Q: What is the target?

A: A bacterial mobilisation domain-containing protein from Comamonas testosteroni, possibly just one domain of it. The site is a helical surface mixing hydrophobic and polar side chains. All structures and outcomes here are computed, not measured.

Q: Here is the target: MKGEGGTLARFVREKLLQECTSLEQQRAVATYAETVYQLKKIGVNVNQIAFQLNSHQATGVEVLTGLRLVLVDLRLLADSHMDEVLR

And the starting 94-residue minibinder: SDRELFDRLVDVMEEALESEESNEEEIRGLFDEIFDRVSEKSIEEQVEFLSLLVDFIHDFLESAEDNIDSERLRRITAITLQKLIELIERVINQ

Here is the predicted structure of the unmutated complex.
Amino acid sequence: MKGEGGTLARFVREKLLQECTSLEQQRAVATYAETVYQLKKIGVNVNQIAFQLNSHQATGVEVLTGLRLVLVDLRLLADSHMDEVLR
Amino acid sequence: SDRELFDRLVDVMEEALESEESNEEEIRGLFDEIFDRVSEKSIEEQVEFLSLLVDFIHDFLESAEDNIDSERLRRITAITLQKLIELIERVINQ
């Protein structure tokens, strides 16, 4: 019954295309959600640095070190985002 | 005030999501004013200023989820991340 094989092949192909489209959308959503999540984490870290400095619990050197770590995280985030955007 | 400046930045970014024409130059111009203000602050004020700015940008990006497939949002996100990098570099290297 070649019609049955042809119908099944069409069904499988359509399901694979649906899953491929869904995976692309899932990746776009996950990438953006990760960007938002990582930026929230960066914000929390900067706020903690501000608190420690203004309550005199951190030295200027410790603050600059903390900001350098934030900068590393932010550069990684920006690089990841740029990989998703055509240059 | 700093909060008013950041409110304006968010307003312009929201307009850029909705406009057929890019408002990217206006976003960059507001960052120029942000850079000028940070130059006038003590380190204590600079870190609080950065904390507030990051919160505003985060809240904008979170609220813009419905535009996730938008090329405009991807470009706005890239611009703001790059400007945050430049701003933090300036604070570190003063």

How do we compare designs?

A: Each round alters the reference, the best design so far, and only improvements carry forward. Changes are always in the binder, and the residues they touch are the target's.

Q: First come glutamate 44 to histidine, isoleucine 68 to tryptophan and isoleucine 88 to valine. The originals touch Leu53 from helix 3, Val29 and Tyr32 from a loop, and Leu71 from helix 4, respectively. Can this variant out-bind the start?

A: No, it is predicted to fall short. The new residues add Asn54, Ala33 and Leu67, so contacts don't explain the loss.

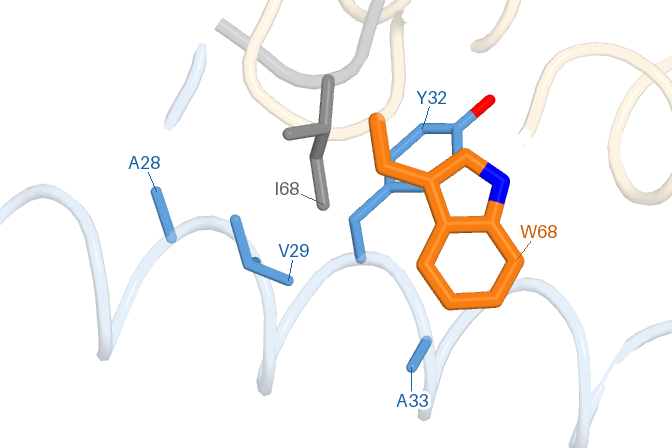
Isoleucine 68 (gray) to tryptophan (orange), with target Val29, Tyr32 and Ala33 (blue). Each close-up shows one of several predicted models, with close polar atoms joined by dashes; the description keeps to bonds found in a majority of the models.

Q: Could glutamate 62 to leucine, alanine 64 to leucine and arginine 74 to glutamate tighten the hold? The first touches Val36, the second grazes Tyr32, and the third meets His81 and Val85.

A: Yes, the modelled hold is tighter, and all three carry forward. Binder Leu64 rests on Tyr32 and binder Glu74 hydrogen-bonds to His81. Either may help.

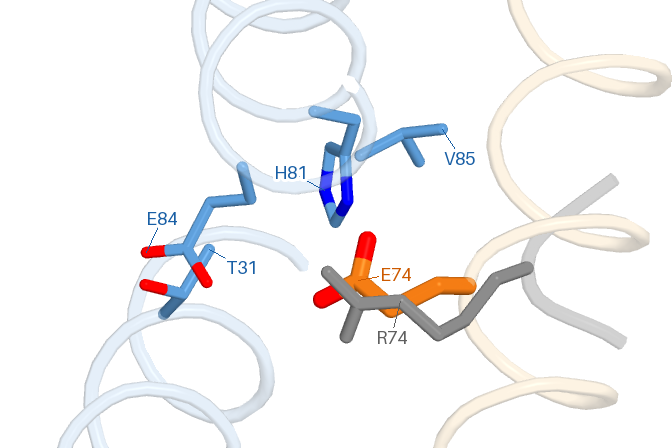
Arginine 74 to glutamate, with target His81 and Val85.

Q: Do isoleucine 68 to leucine, glutamate 74 to arginine and isoleucine 92 to alanine make it stick better? Position 68 has no steady partner, 74 meets His81, and 92 touches Leu67 and Arg68.

A: No, predicted binding is far worse. No reliable pose emerges to show why.

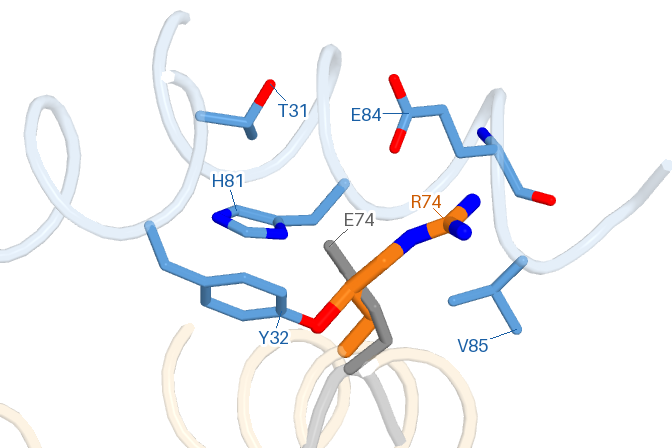
Glutamate 74 to arginine, with target His81 and Val85.

Q: Binder His58, in helix 3, lies against Val36, Leu39 and Lys40. Can histidine 58 to phenylalanine beat the reference?

A: No, it is predicted to fall far short. Phenylalanine keeps those partners, suggesting histidine's polarity or smaller ring matters.

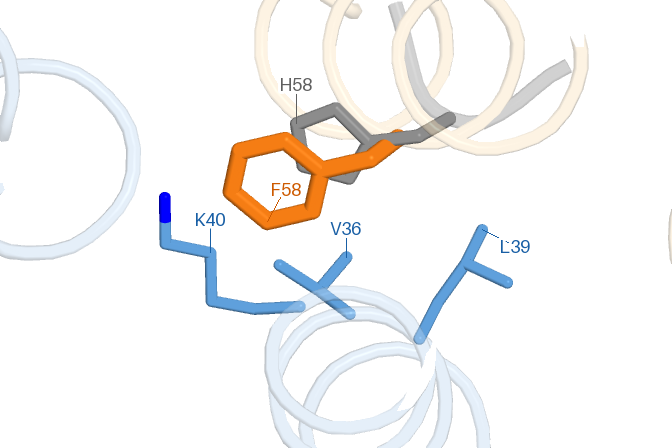
Histidine 58 to phenylalanine, with target Val36, Leu39 and Lys40.

Q: Could glutamate 48 to glutamine, glutamate 74 to aspartate and leucine 81 to lysine strengthen the grip? The glutamates hydrogen-bond to Asn54 and His81; the leucine touches Leu77, Ala78 and His81.

A: No, the computed grip is far looser, with no dependable pose. Burying lysine's charge is one plausible cause.

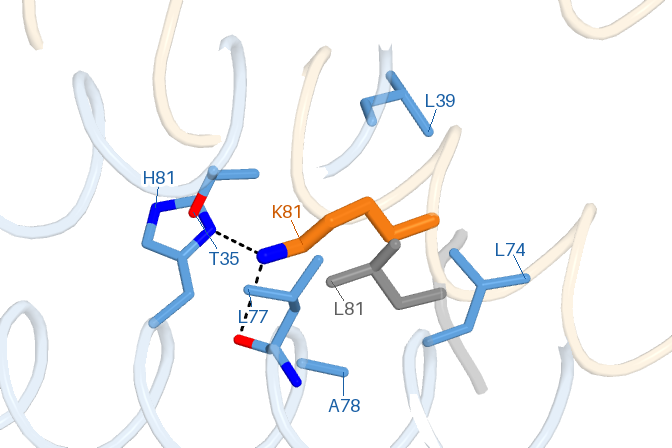
Leucine 81 to lysine, with target Leu77, Ala78 and His81.

Q: Do valine 54 to phenylalanine, leucine 62 to glutamate and glutamate 74 to asparagine improve binding? The valine touches Leu39, Ile42 and Gly43; the others meet Val36 and His81.

A: Yes, predicted binding improves, making this the reference. Binder Phe54 also reaches Val46, perhaps filling space beside tiny Gly43, while binder Asn74 has a backbone hydrogen bond with His81. The credit can't be separated.

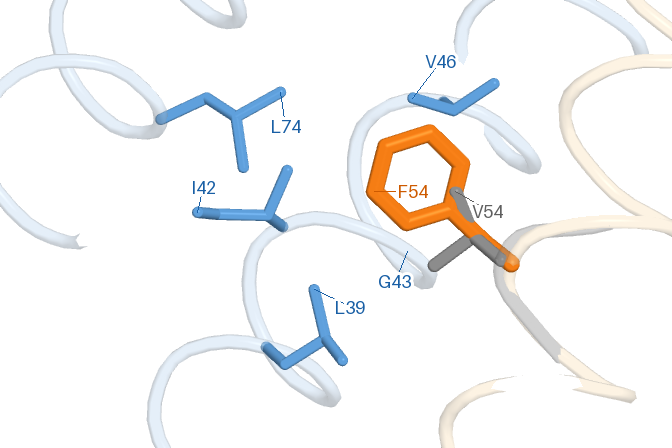
Valine 54 to phenylalanine, with target Leu39, Gly43 and Val46.

Q: Can valine 47 to isoleucine, asparagine 74 to glutamine and alanine 78 to isoleucine outdo that? The first touches Ala50, the second His81, and the third brushes His81 and Met82.

A: No, the prediction falls far short. Both isoleucines gain contacts, but binder Leu81 loses His81, possibly through crowding.

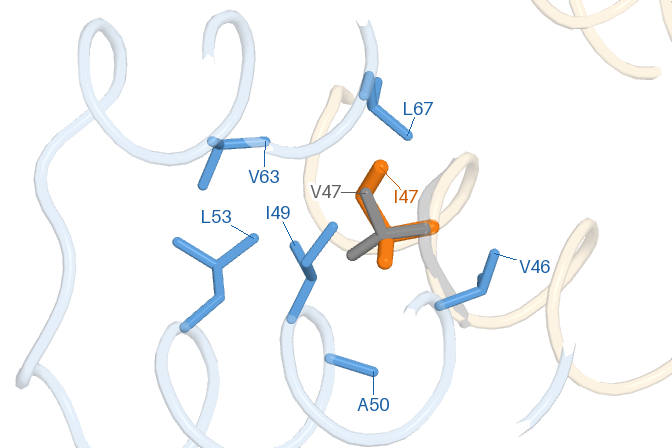
Valine 47 to isoleucine, with target Ile49, Ala50 and Val63.

Q: Could phenylalanine 54 to leucine, leucine 61 to proline and leucine 81 to methionine hold tighter? The originals sit around Gly43, Tyr32 and Ala78, respectively.

A: No, the modelled hold stays similar, so the reference stands. The pose shifts, and methionine's added reach to Thr35, Leu39 and Leu74 may offset contacts lost at 54 and 61.

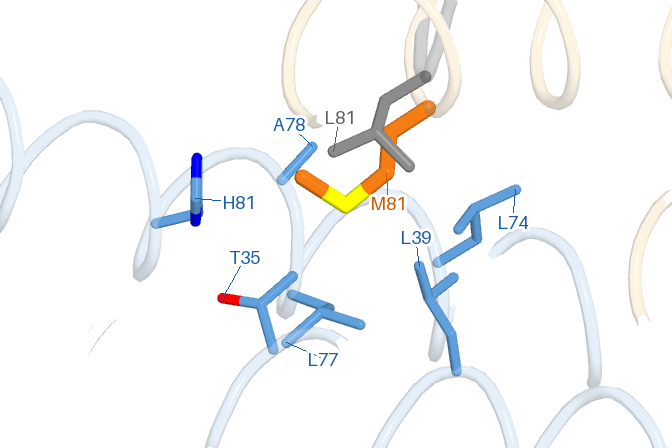
Leucine 81 to methionine, with target Thr35, Leu39 and Leu74.

Q: Binder Glu44 touches Leu53 and Asn54. Does glutamate 44 to arginine help it stick?

A: Yes, predicted binding improves, and arginine stays. It touches only Asn54, so contacts don't explain the gain; the reversed charge might.

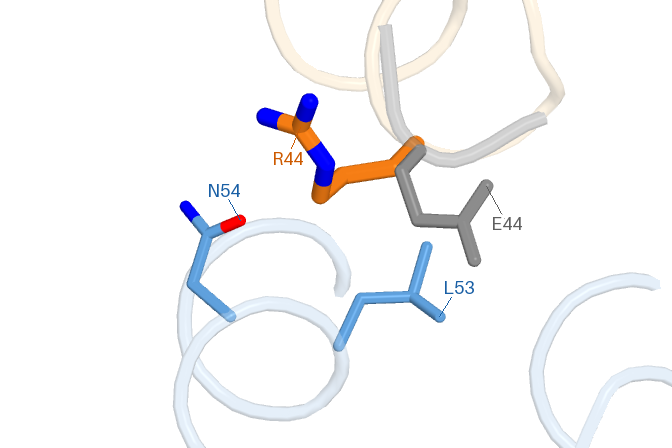
Glutamate 44 to arginine, with target Leu53 and Asn54.

Q: Binder Leu84, in helix 4, only skims Leu39 and Leu74. Can the leucine 84 to tryptophan variant out-bind the reference?

A: No, it is expected to fall short. Tryptophan presses against both, but binder Ile43 and Arg44 lose contacts, so its bulk may unsettle the fit.

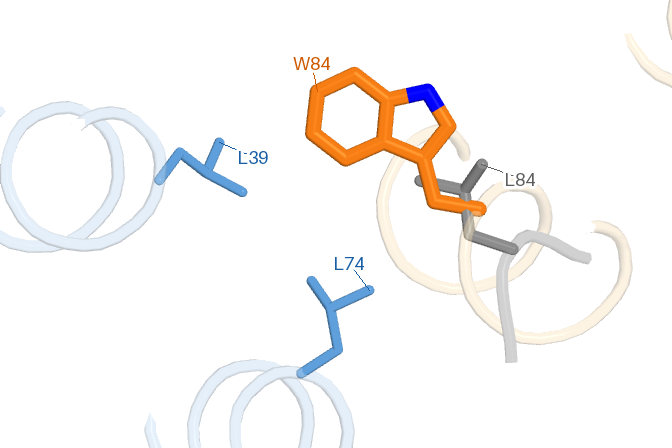
Leucine 84 to tryptophan, with target Leu39 and Leu74.

Q: Could histidine 58 to tyrosine, asparagine 67 to serine and isoleucine 92 to alanine tighten the hold? The histidine touches Val36 and Lys40, the loop asparagine nothing steadily, and the isoleucine Leu67, Arg68 and Leu71.

A: No, the computed hold is looser. Tyrosine keeps both partners, while alanine loses Leu71, a possible cost.

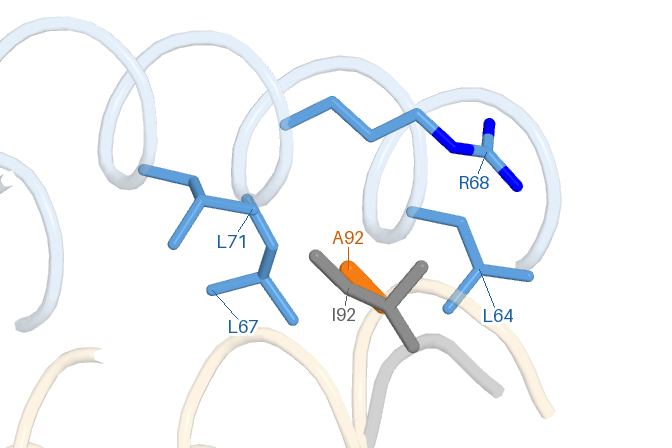
Isoleucine 92 to alanine, with target Leu67, Arg68 and Leu71.

Q: Do arginine 44 to aspartate, threonine 77 to methionine and isoleucine 88 to methionine improve binding? Their current partners are Asn54, His81 and Leu71.

A: No, predicted binding is much worse. Aspartate moves to Leu53, position 77 adds Tyr32, and 88 trades Leu71 for Leu67 and Val70. Restoring negative charge at 44 may contribute.

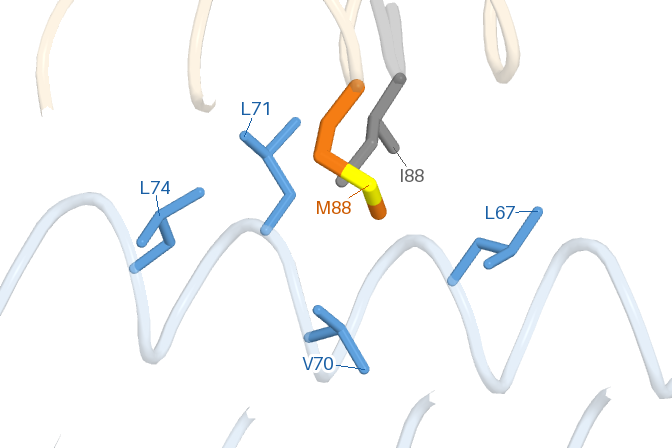
Isoleucine 88 to methionine, with target Leu67, Val70 and Leu71.

Q: Binder Ser51, in helix 3, hydrogen-bonds to Asn47. Can serine 51 to alanine beat the reference?

A: No, it is predicted to fall far short. Alanine merely grazes Val46 and Asn47, and the missing hydroxyl's bond is the likely reason.

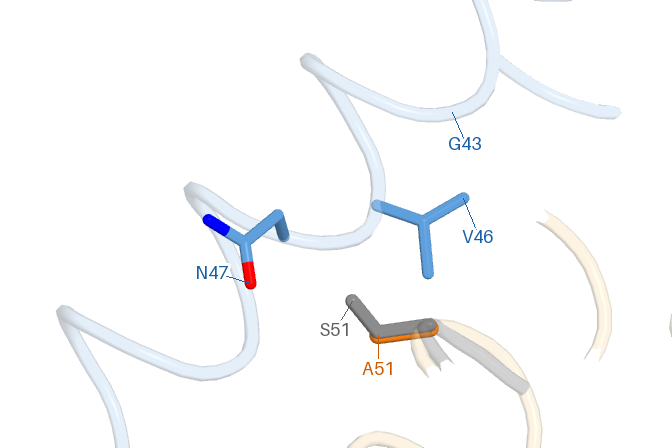
Serine 51 to alanine, with target Val46 and Asn47.

Q: Could arginine 44 to glutamate, phenylalanine 54 to valine and isoleucine 85 to alanine grip harder? The first meets Asn54, the second the Gly43 patch, and the third Leu71, Leu74 and Arg75.

A: No, the modelled grip is far weaker. Valine loses Val46 and Leu74, and alanine keeps only Leu74. Thinner packing probably compounds the loss of arginine.

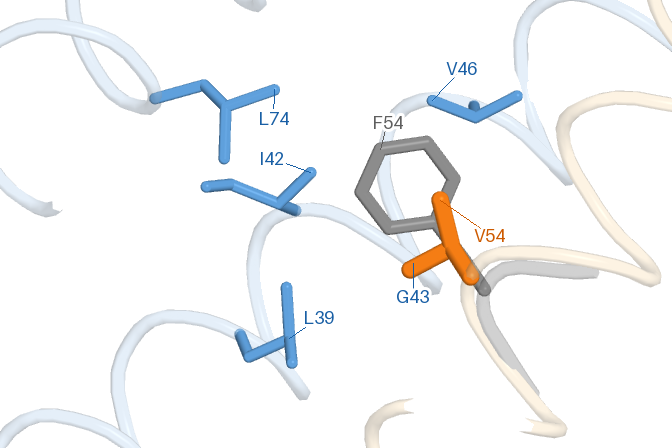
Phenylalanine 54 to valine, with target Gly43, Val46 and Leu74.

Q: Do histidine 58 to phenylalanine, leucine 81 to methionine and glutamate 89 to aspartate make it stick better? The first touches Val36 and Lys40, the second the Ala78 patch, and the third forms a salt bridge with Arg75.

A: No, computed binding is far worse. The bridge survives and methionine gains contacts. Phenylalanine, already harmful alone, loses Val36 and is the main suspect.

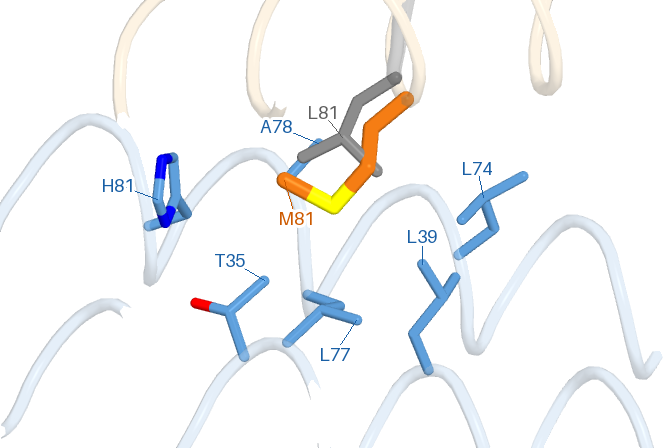
Leucine 81 to methionine, with target Thr35, Leu74 and Ala78.

Q: Can serine 51 to alanine, leucine 84 to serine and valine 91 to alanine outdo the reference? The serine bonds to Asn47; the others lightly brush target leucines.

A: No, the prediction falls far short. Binder Ala51 touches Asn47 without the hydrogen bond, which could alone explain it.

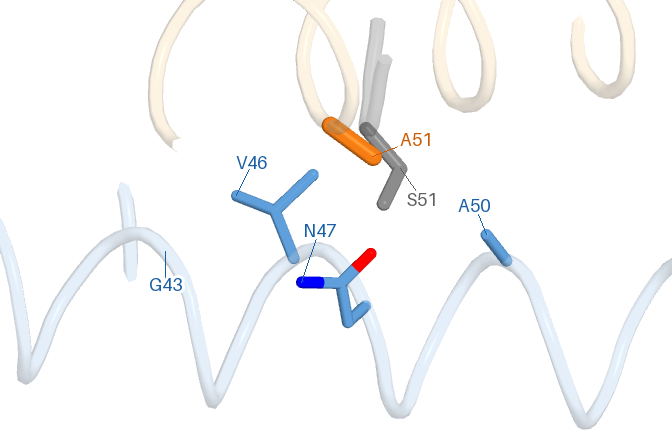
Serine 51 to alanine, with target Asn47 and Ala50.

Q: Could valine 47 to proline, phenylalanine 54 to leucine and isoleucine 92 to threonine hold tighter? The originals sit around Ala50, Gly43 and Leu71, respectively.

A: No, the expected hold is far looser. The binder sits differently, with position 54 moving toward Ile49, Ala50 and Leu67. Proline may distort helix 3.

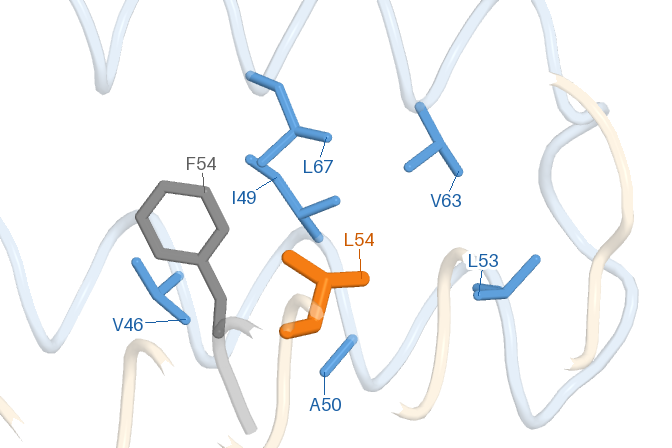
Phenylalanine 54 to leucine, the old binder overlaid on the new pose, with target Ile49, Ala50 and Leu67.

Q: Binder Asn74, in helix 4, touches His81 and Val85. Does asparagine 74 to threonine improve binding?

A: No, predicted binding is much worse. The backbone hydrogen bond and Val85 contact remain, but packing against His81 goes. Threonine's branched shape may fit poorly.

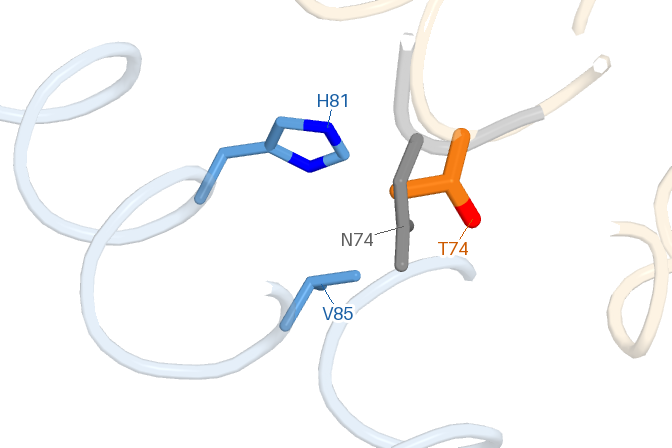
Asparagine 74 to threonine, with target His81 and Val85.

Q: Can arginine 44 to glutamate, asparagine 74 to arginine and threonine 77 to serine beat the reference? The first touches Asn54, and the others share His81.

A: No, they are predicted to fall far short, with no trustworthy pose to interpret. Undoing the gain at 44 probably contributes.

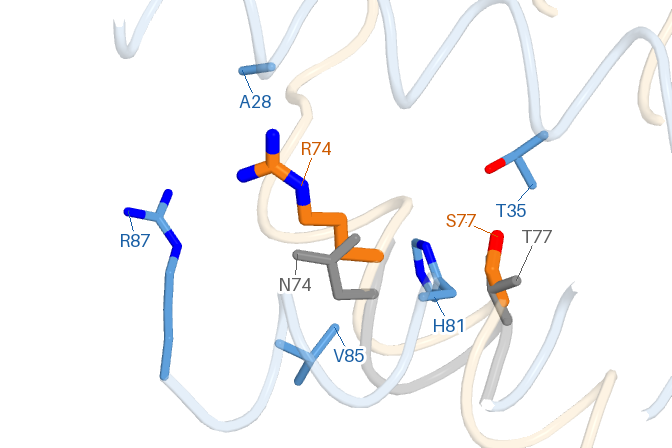
Asparagine 74 to arginine and threonine 77 to serine, with target His81 and Val85.

Q: Which design comes out best?

A: The reference from round nine: SDRELFDRLVDVMEEALESEESNEEEIRGLFDEIFDRVSEKSIREQVEFLSLLFDFIHDFLESLEDNIDSERLNRITAITLQKLIELIERVINQ

It carries glutamate 44 to arginine, valine 54 to phenylalanine, alanine 64 to leucine and arginine 74 to asparagine. It is predicted to bind far better than the start, with a confidently modelled interface.

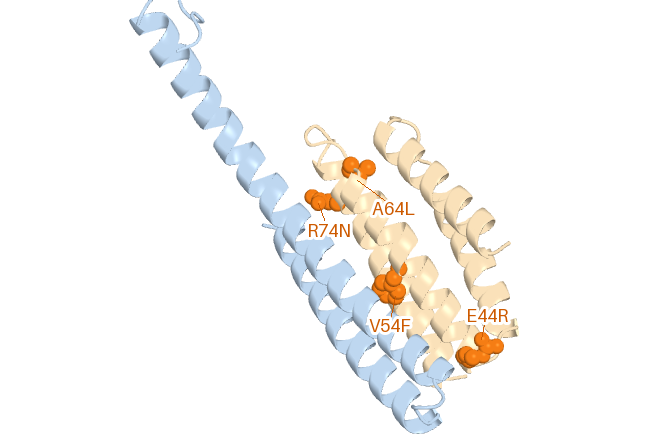
The final complex, target pale blue and binder pale orange, with side chains that differ from the start as orange spheres.

Q: What does this target want from a binder?

A: The predictions favor hydrophobic packing from helices 3 and 4, with specific polar partners. Single changes give the clearest support to binder Ser51 bonding to Asn47, His58 beside Val36 and Lys40, Asn74 against His81, and arginine over glutamate at 44.

Grouped changes suggest, less firmly, a large hydrophobic residue at 54, leucine at 64, and sizeable aliphatic side chains at 81, 85, 88 and 92 against the target's leucines. The predictions favor avoiding phenylalanine at 58 and tryptophan at 84, and probably lysine at 81, proline at 47 and alanine at 85 or 92. Extra contacts alone don't ensure better predicted binding.